Target, fatty acyl-CoA reductase from the 50 kb inversion clade (possibly a single domain): MDLGRVQHFLQGTTILIIGATGFLAKVFLEKVLRVQPDIKKLYLLLRASNSDIASQRLQNEVIQTDLFRVLRDKWGKDFDSFISQKVVVVAGDISLENFGLENVNLQNEMLEEIDIIVNFAACTKFHER

Starting binder, a 126-residue nanobody: QVQLQESGGGLVQAGGSLRLSCAASERLSSFALVGWFRQGPGKEREFAAAISISGGRTYYADSVKGRFTISRDNDKNTVYLQMNSLKPDDTAVYYCAATSADSGIIAVRLPIGDYWGQGTQVTVSS

Predicted starting complex, target first:
């Protein structure tokens, strides 16, 4: 994934990330948060049975890992606040109408805000060609 | 080579309606998203509407929401933009844009699509 191709569009933008617990997705997320903290919001769509499980996966599999150590050190005590301001985890499935979301207000907010979708599940298909 | 051909533009009085068509040279399932951008006189190209091919999700700019409706006909490989309650400010060249289904990056509201049509002029008189 070449972040440089789209980087100059990212200030003030909202990004939807699909496949967010994969390695490439974690690297992308860390890099965007580190080099473009001016993004408006990142939605992480995870296949999970509910939002509590999705949030737990975010914590355990993504932001508490060693990959995010530099970002945590940079923000120090403000790290949790920075993440909560920028990152919204959503339990859903891209193959379902409205991402499989039951919350109509969240669904409408996403549809009105998303500027870019980054699909790391498609990257798996790309590598198989 | 993928080709997108817009049609349906023209001159219309304020309050009127037009329907734009974007005919693709291949199946719509080859695309993740198809949308419309517009460029008015002296302005930069701006987002108007888009539709995700897989789920049918629609996206609109605030300036057209409630007045424009995007839809698709998979059998005809065509995406439509129904434009109602047209205003002089809607005067622009309207471009169809599409993103490949196997792209990892899908620009919804940004003008960085993989394929672009040549544009169709819409002029709304007062």

The site centres on the target strand I116 to N119 and the loop leading into it. Binder CDR3 residues G104, I106, V108 and R109 form backbone hydrogen bonds with target N119, I117 and D115, while binder L110 and I112 meet a helix at target F9. Binder CDR2 rests against target F99 and L111, and framework K65 forms a salt bridge with target E112.

Numbering runs sequentially along each chain, not by an antibody scheme, and residues belong to the binder unless marked as the target's. All structures and binding outcomes are computed, and none is measured.

## Trial 1: I105S

In CDR3, I105S replaces an isoleucine that lies against target M1 and I116. The predicted effect is much weaker binding than the starting design, which is retained. No reliable pose emerges, probably because a small, polar serine cannot cover this nonpolar patch.

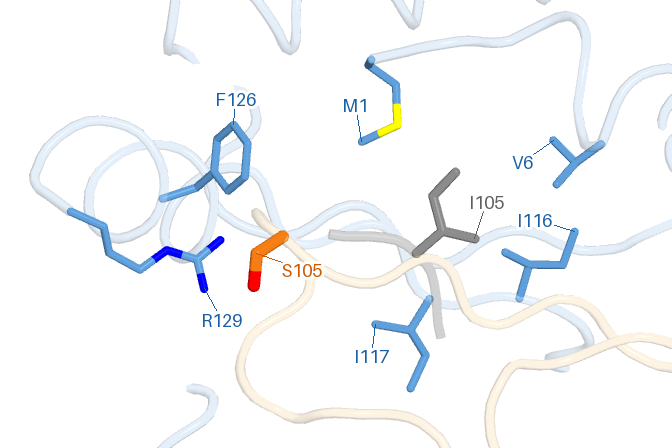
I105S overlaid on the earlier pose, with the old side chain gray, the new one orange and target residues, including M1 and I116, blue. Here and below, any dashes link polar atoms that lie close in one sampled model; the discussion ignores those that don't recur across predictions.

## Trial 2: R57M

R57M replaces a CDR2 arginine that hydrogen-bonds to the target L96 backbone and touches target F99 and L111. The modelled binder is neither tighter nor looser, and R57 stays. Methionine contacts target N98, F99 and L111, while I105 loses target M1. Nonpolar packing may offset the missing hydrogen bond.

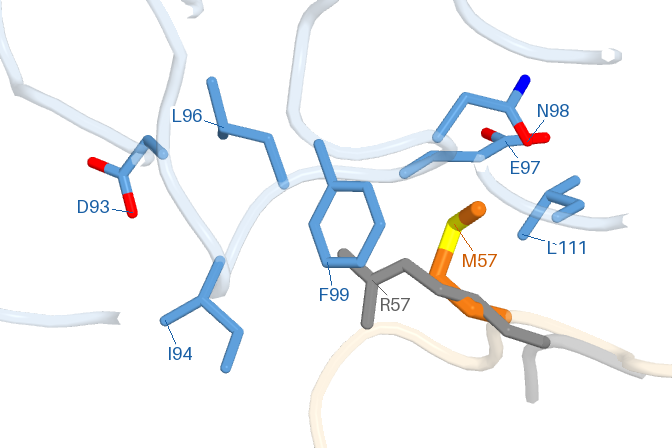
R57M beside target L96, N98, F99 and L111.

## Trial 3: Y59F+D102E+R109S+I112Q

Before replacement, Y59 touches target L111, D102 has no stable partner, R109 bonds to the backbone of target L111, I114 and D115, and I112 meets target V6 and F9. Introducing the set is expected to lower binding sharply, and it is dropped. No pose is dependable. Shortening R109 or making position 112 polar could be responsible.

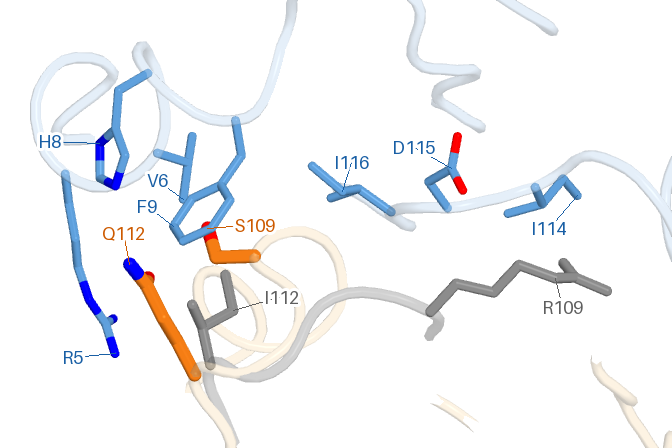
R109S+I112Q overlaid on the earlier pose, near target V6, F9 and D115.

## Trial 4: I112W

I112W enlarges the CDR3 side chain facing target V6 and F9. It worsens predicted binding and is not kept. Tryptophan reaches the same residues, but the binder shifts and I106 meets target F99. The bulky ring probably fits against this helix only by displacing the binder.

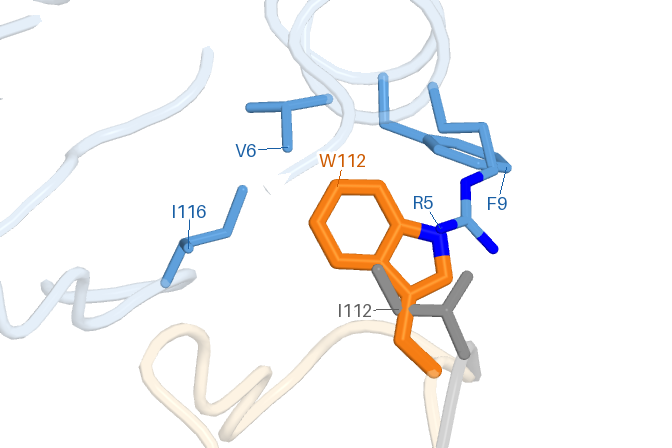
I112W beside target R5, V6 and F9.

## Trial 5: R57V+D102S+L110H+I112W

This set changes R57 by target F99, the unengaged D102, L110 against target F9, D115 and I116, and I112 by target V6 and F9. Computed affinity falls steeply, and the set is discarded. The binder has no credible placement. A polar histidine in a nonpolar contact may compound the cost of I112W.

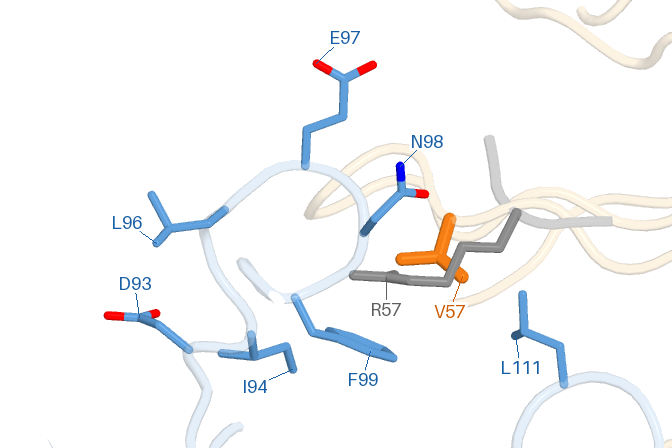
R57V near target L96, F99 and L111.

## Trial 6: G104L+V108H

In CDR3, G104 pairs with the target N119 backbone, while V108 pairs with target D115 and rests on target I117. Grafting both replacements onto the best design so far loosens its modelled grip, so neither is kept.

L104 keeps its bond and adds target V118 and F120, but H108 only grazes target I114 and D115. The pose shifts, bringing S52, Y59 and I106 onto target F99, and R109 loses its hydrogen bonds. Histidine may disturb the strand pairing, though its effect is not isolated.

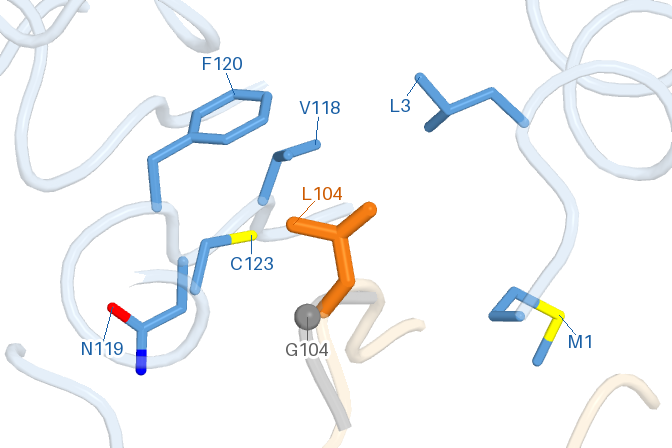
G104L beside target V118, N119 and F120.

## Trial 7: A107R

A107R replaces a CDR3 alanine that just brushes target D115. The expected effect is far weaker binding, and alanine stays. No trustworthy pose results. A long, charged side chain may be hard to accommodate between the strand-pairing residues I106 and V108.

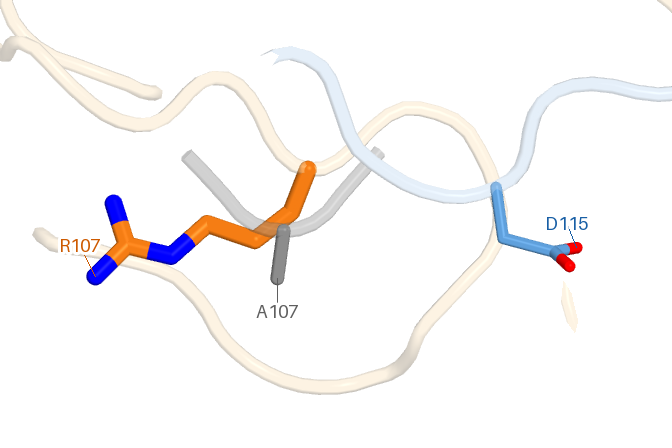
A107R near target D115.

## Trial 8: A107P

A107P replaces the same alanine beside target D115. It yields a tighter binder in the prediction and becomes the best design so far. Proline touches target D115 and I116 only lightly, so contacts do not explain the gain. Its ring may hold CDR3 in a shape suited to pairing.

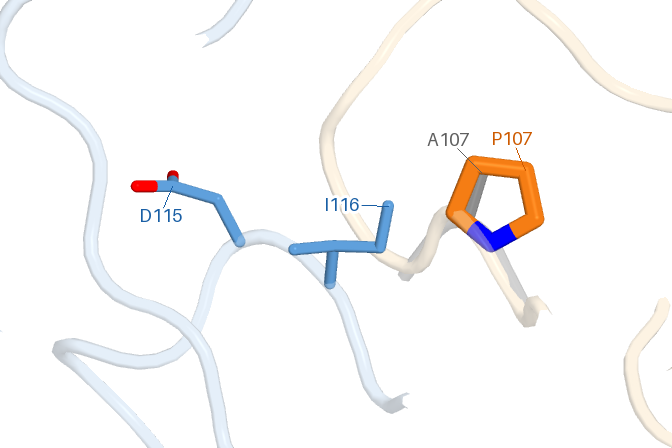
A107P beside target D115 and I116.

## Trial 9: Y59I+S103T+R109G+L110G

Here Y59 grazes target L111 and I117, S103 is unengaged, R109 bonds to target E112, I114 and D115, and L110 covers target F9 and I116. Introducing the set lowers predicted binding greatly, and it is dropped. No pose is reliable. The glycines remove packing and add flexibility, which plausibly unsettles CDR3.

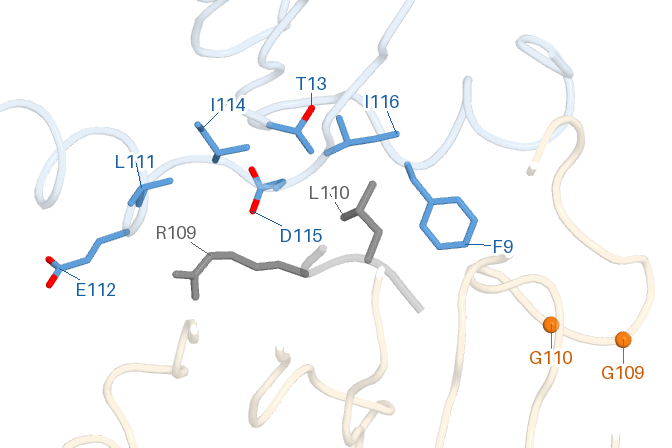
R109G+L110G overlaid on the earlier pose, near target F9, D115 and I116.

## Trial 10: I105Y+V108Y+P111L+I112M

These CDR3 positions all make contact: I105 with target M1 and I116, V108 with target D115 and I117, and P111 and I112 with target F9. The combination markedly worsens computed binding and is rejected. The binder's placement is uncertain. The tyrosines may crowd the strand, but any of the four could contribute.

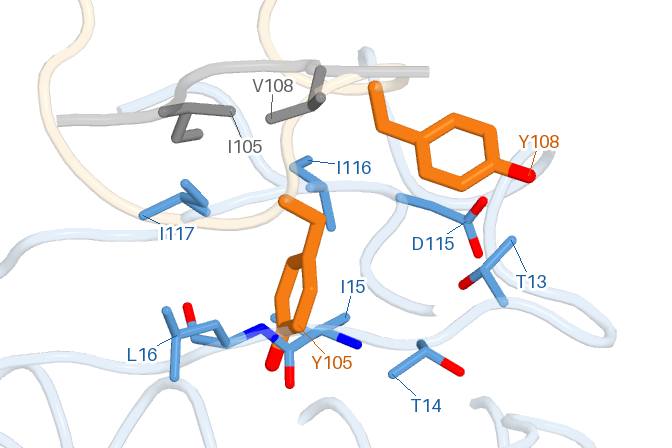
I105Y+V108Y overlaid on the earlier pose, near target D115, I116 and I117.

## Trial 11: S103M+I106M+I112F+G113Y

Beforehand, S103 is free, I106 pairs with target I117, and I112 and G113 bond through their backbones to target R5. Predicted affinity drops far with this set, which is not kept. No dependable pose remains. Adjacent aromatic rings may overfill the space by the helix, consistent with I112W.

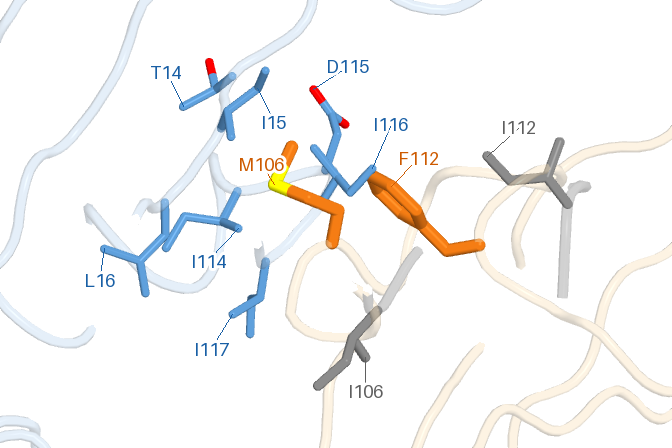
I106M+I112F overlaid on the earlier pose, with target I114 to I117.

## Trial 12: G104V+V108I

This pair alters the residues bonded to the backbones of target N119 and D115. Grafting it onto the best design so far improves the predicted grip, and both replacements join A107P.

Both bonds persist. V104 adds packing against target F120 and F126, I108 covers target D115 and I117, and P107 and I112 gain target M1. Beta-branched side chains favor extended backbones, so these probably add nonpolar contact while preserving the pairing. Their separate contributions are unknown.

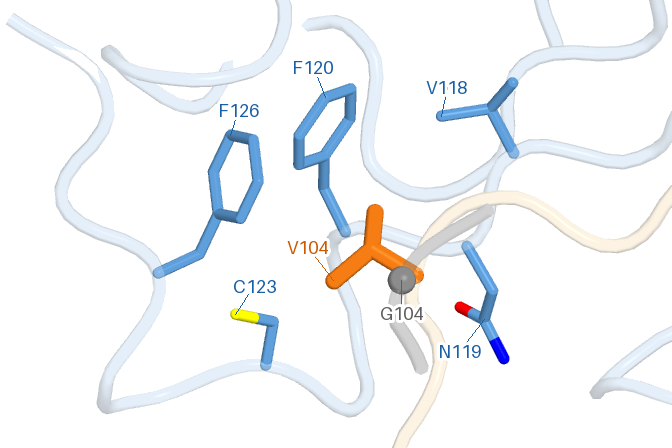
G104V beside target N119, F120 and F126.

## Trial 13: A32F+S54W+I105S+P107V

A32 in CDR1 and S54 in CDR2 lack stable contacts, whereas I105 touches target M1, D2 and V118, and P107 touches target M1. The predicted effect is much weaker binding, and the set is discarded. No credible pose appears. I105S may suffice, given trial 1, and losing proline could add to the cost.

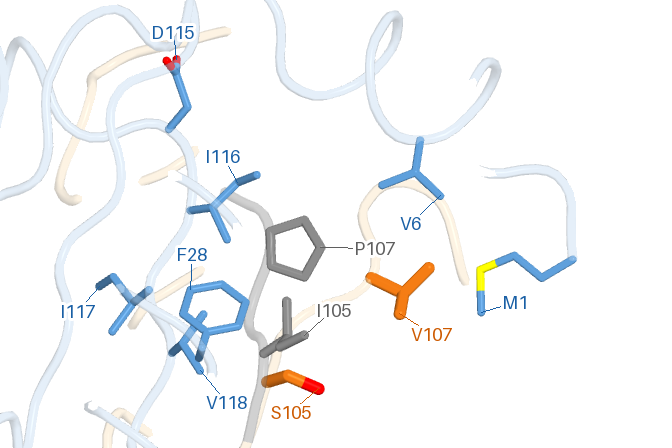
I105S+P107V near target M1, I116 and V118.

## Trial 14: G55F+R57F+V104I+I112V

In CDR2, G55 is unengaged and R57 now only skims target N98 and L111. In CDR3, V104 meets target F120 and F126, and I112 meets target M1, V6 and F9. The set makes a tighter modelled binder and is carried forward.

F55 reaches target I18, I94 and F99, and F57 lies against target N98, F99 and L111. I104 contacts target F120 and C123, V112 contacts target M1, R5 and F9, and Y59 and I108 gain target I114. Aromatic cover of the nonpolar patch around target F99 is a plausible cause, although no replacement is tested alone.

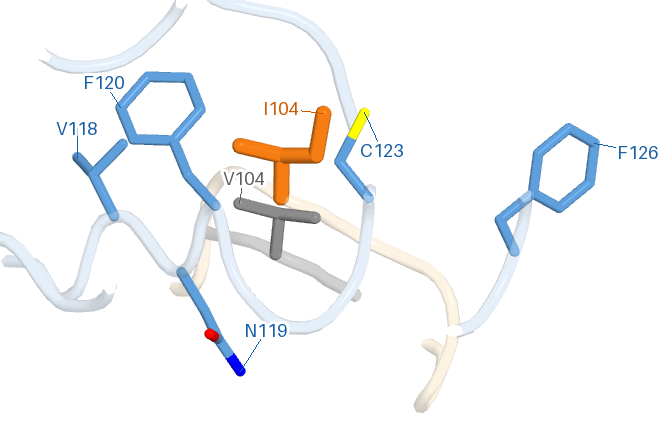
V104I beside target N119, F120 and C123.

## Trial 15: S103F+I105V+I106A+I108D

S103 brushes target M1 and A122, I105 sits against target M1, L3 and V6, and I106 and I108 both cover target I117. Introducing the set is predicted to lower binding severely, and it is dropped. No pose is reliable. Smaller side chains probably forfeit packing, and D108 may repel target D115.

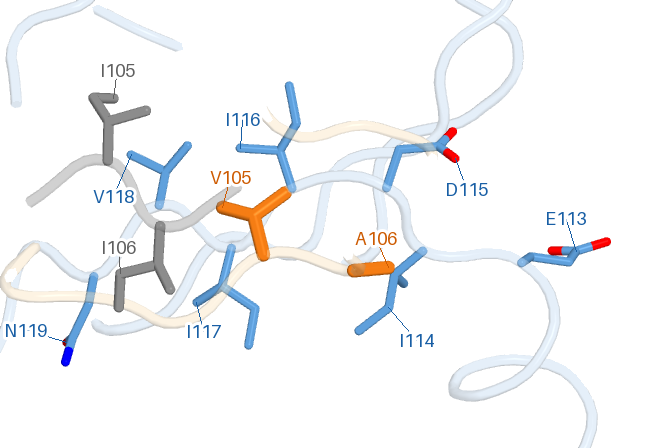
I105V+I106A overlaid on the earlier pose, along target I116 to N119.

## Trial 16: I108Q+D114Q

I108 contacts target I114, D115 and I117, while binder D114 scarcely reaches target M1. The pair greatly worsens expected binding and is rejected. The binder finds no dependable position. Polar glutamine at the well-packed position 108 is the likelier cause, though unproven.

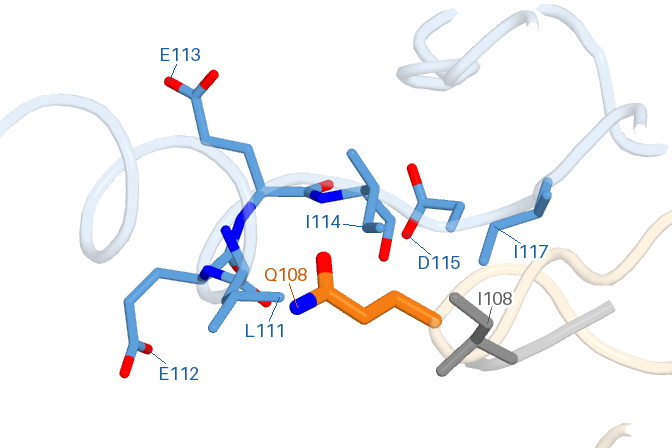
I108Q overlaid on the earlier pose, near target I114, D115 and I117.

## Trial 17: T99Y

T99Y enlarges a CDR3 residue that grazes target M1. Computed affinity goes down, and threonine stays. Tyrosine makes no stable contact, yet the pose shifts. F55 gains a backbone bond to target N98 and F57 gains target L101 and M110, while I105 loses target L3 and V6 and I106 loses packing with target I117. The ring may act indirectly by reshaping CDR3.

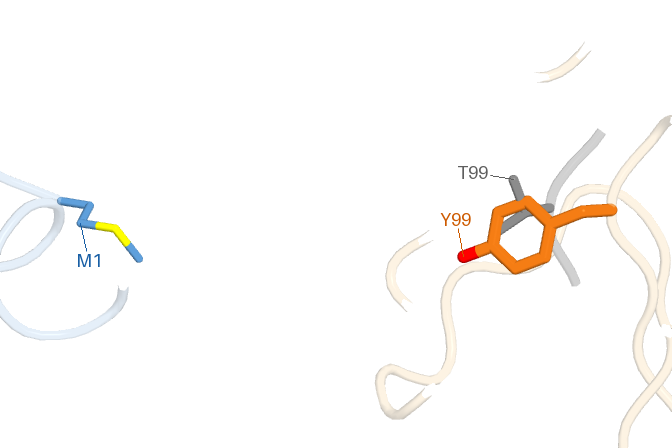
T99Y near target M1.

## Trial 18: I104H+G113W

I104 pairs with target N119 and touches target F120 and C123, while the G113 backbone bonds to target R5. Grafting both replacements onto the best design so far greatly loosens its predicted grip, and neither is kept.

H104 adds a bond to target N119 and contacts target A122, C123 and F126, but leaves target F120. W113 has no stable partner. R109 gains a salt bridge with target D115, while K65 loses its own and Y59 loses its packing. The new polar contacts apparently cannot repay these losses.

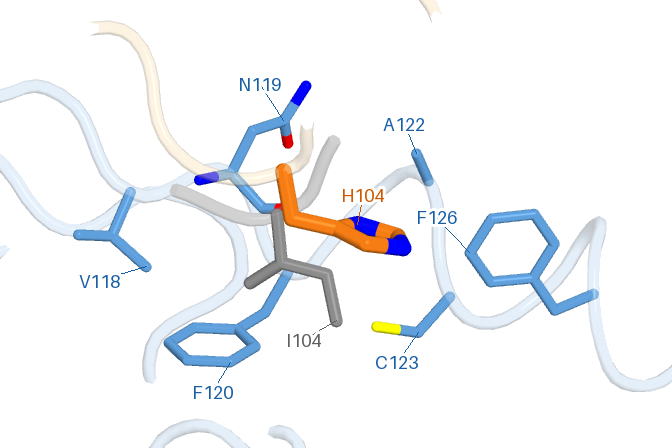
I104H beside target N119, F120, A122 and C123.

## Final design and target preferences

The best design overall comes from trial 14 and carries G55F+R57F+G104I+A107P+V108I+I112V. It is predicted to bind far better than the start, with a confidently modelled interface.

Final sequence: QVQLQESGGGLVQAGGSLRLSCAASERLSSFALVGWFRQGPGKEREFAAAISISFGFTYYADSVKGRFTISRDNDKNTVYLQMNSLKPDDTAVYYCAATSADSIIIPIRLPVGDYWGQGTQVTVSS

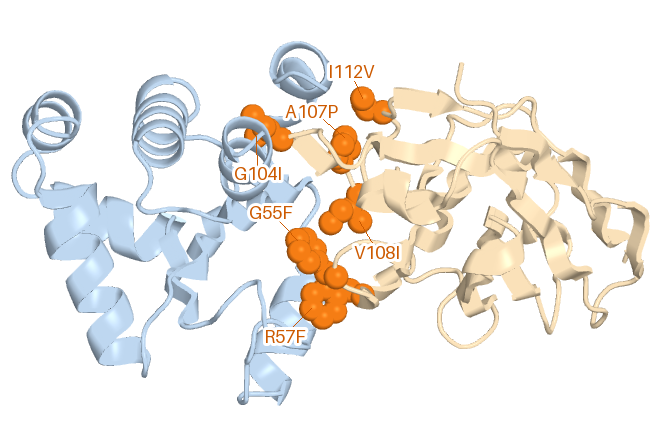
The final complex, with the target pale blue, the binder pale orange and side chains that differ from the start as orange spheres.

The predictions favor a CDR3 whose backbone at 104, 106, 108 and 109 pairs with target N119, I117 and D115. They favor branched, nonpolar side chains at 104, 105, 106 and 108, with proline at 107. L110, P111 and a compact aliphatic residue at 112 cover target F9, and G113 bonds to target R5. In CDR2, phenylalanines at 55 and 57 appear to suit the patch around target F99, with Y59 and framework K65 holding the neighboring helix.

Single replacements argue against serine at 105, arginine at 107, tryptophan at 112 and tyrosine at 99. With less certainty, because they occur only in combinations, the predictions also disfavor polar or aromatic residues at 108, shortening R109 or L110, and large rings at 113.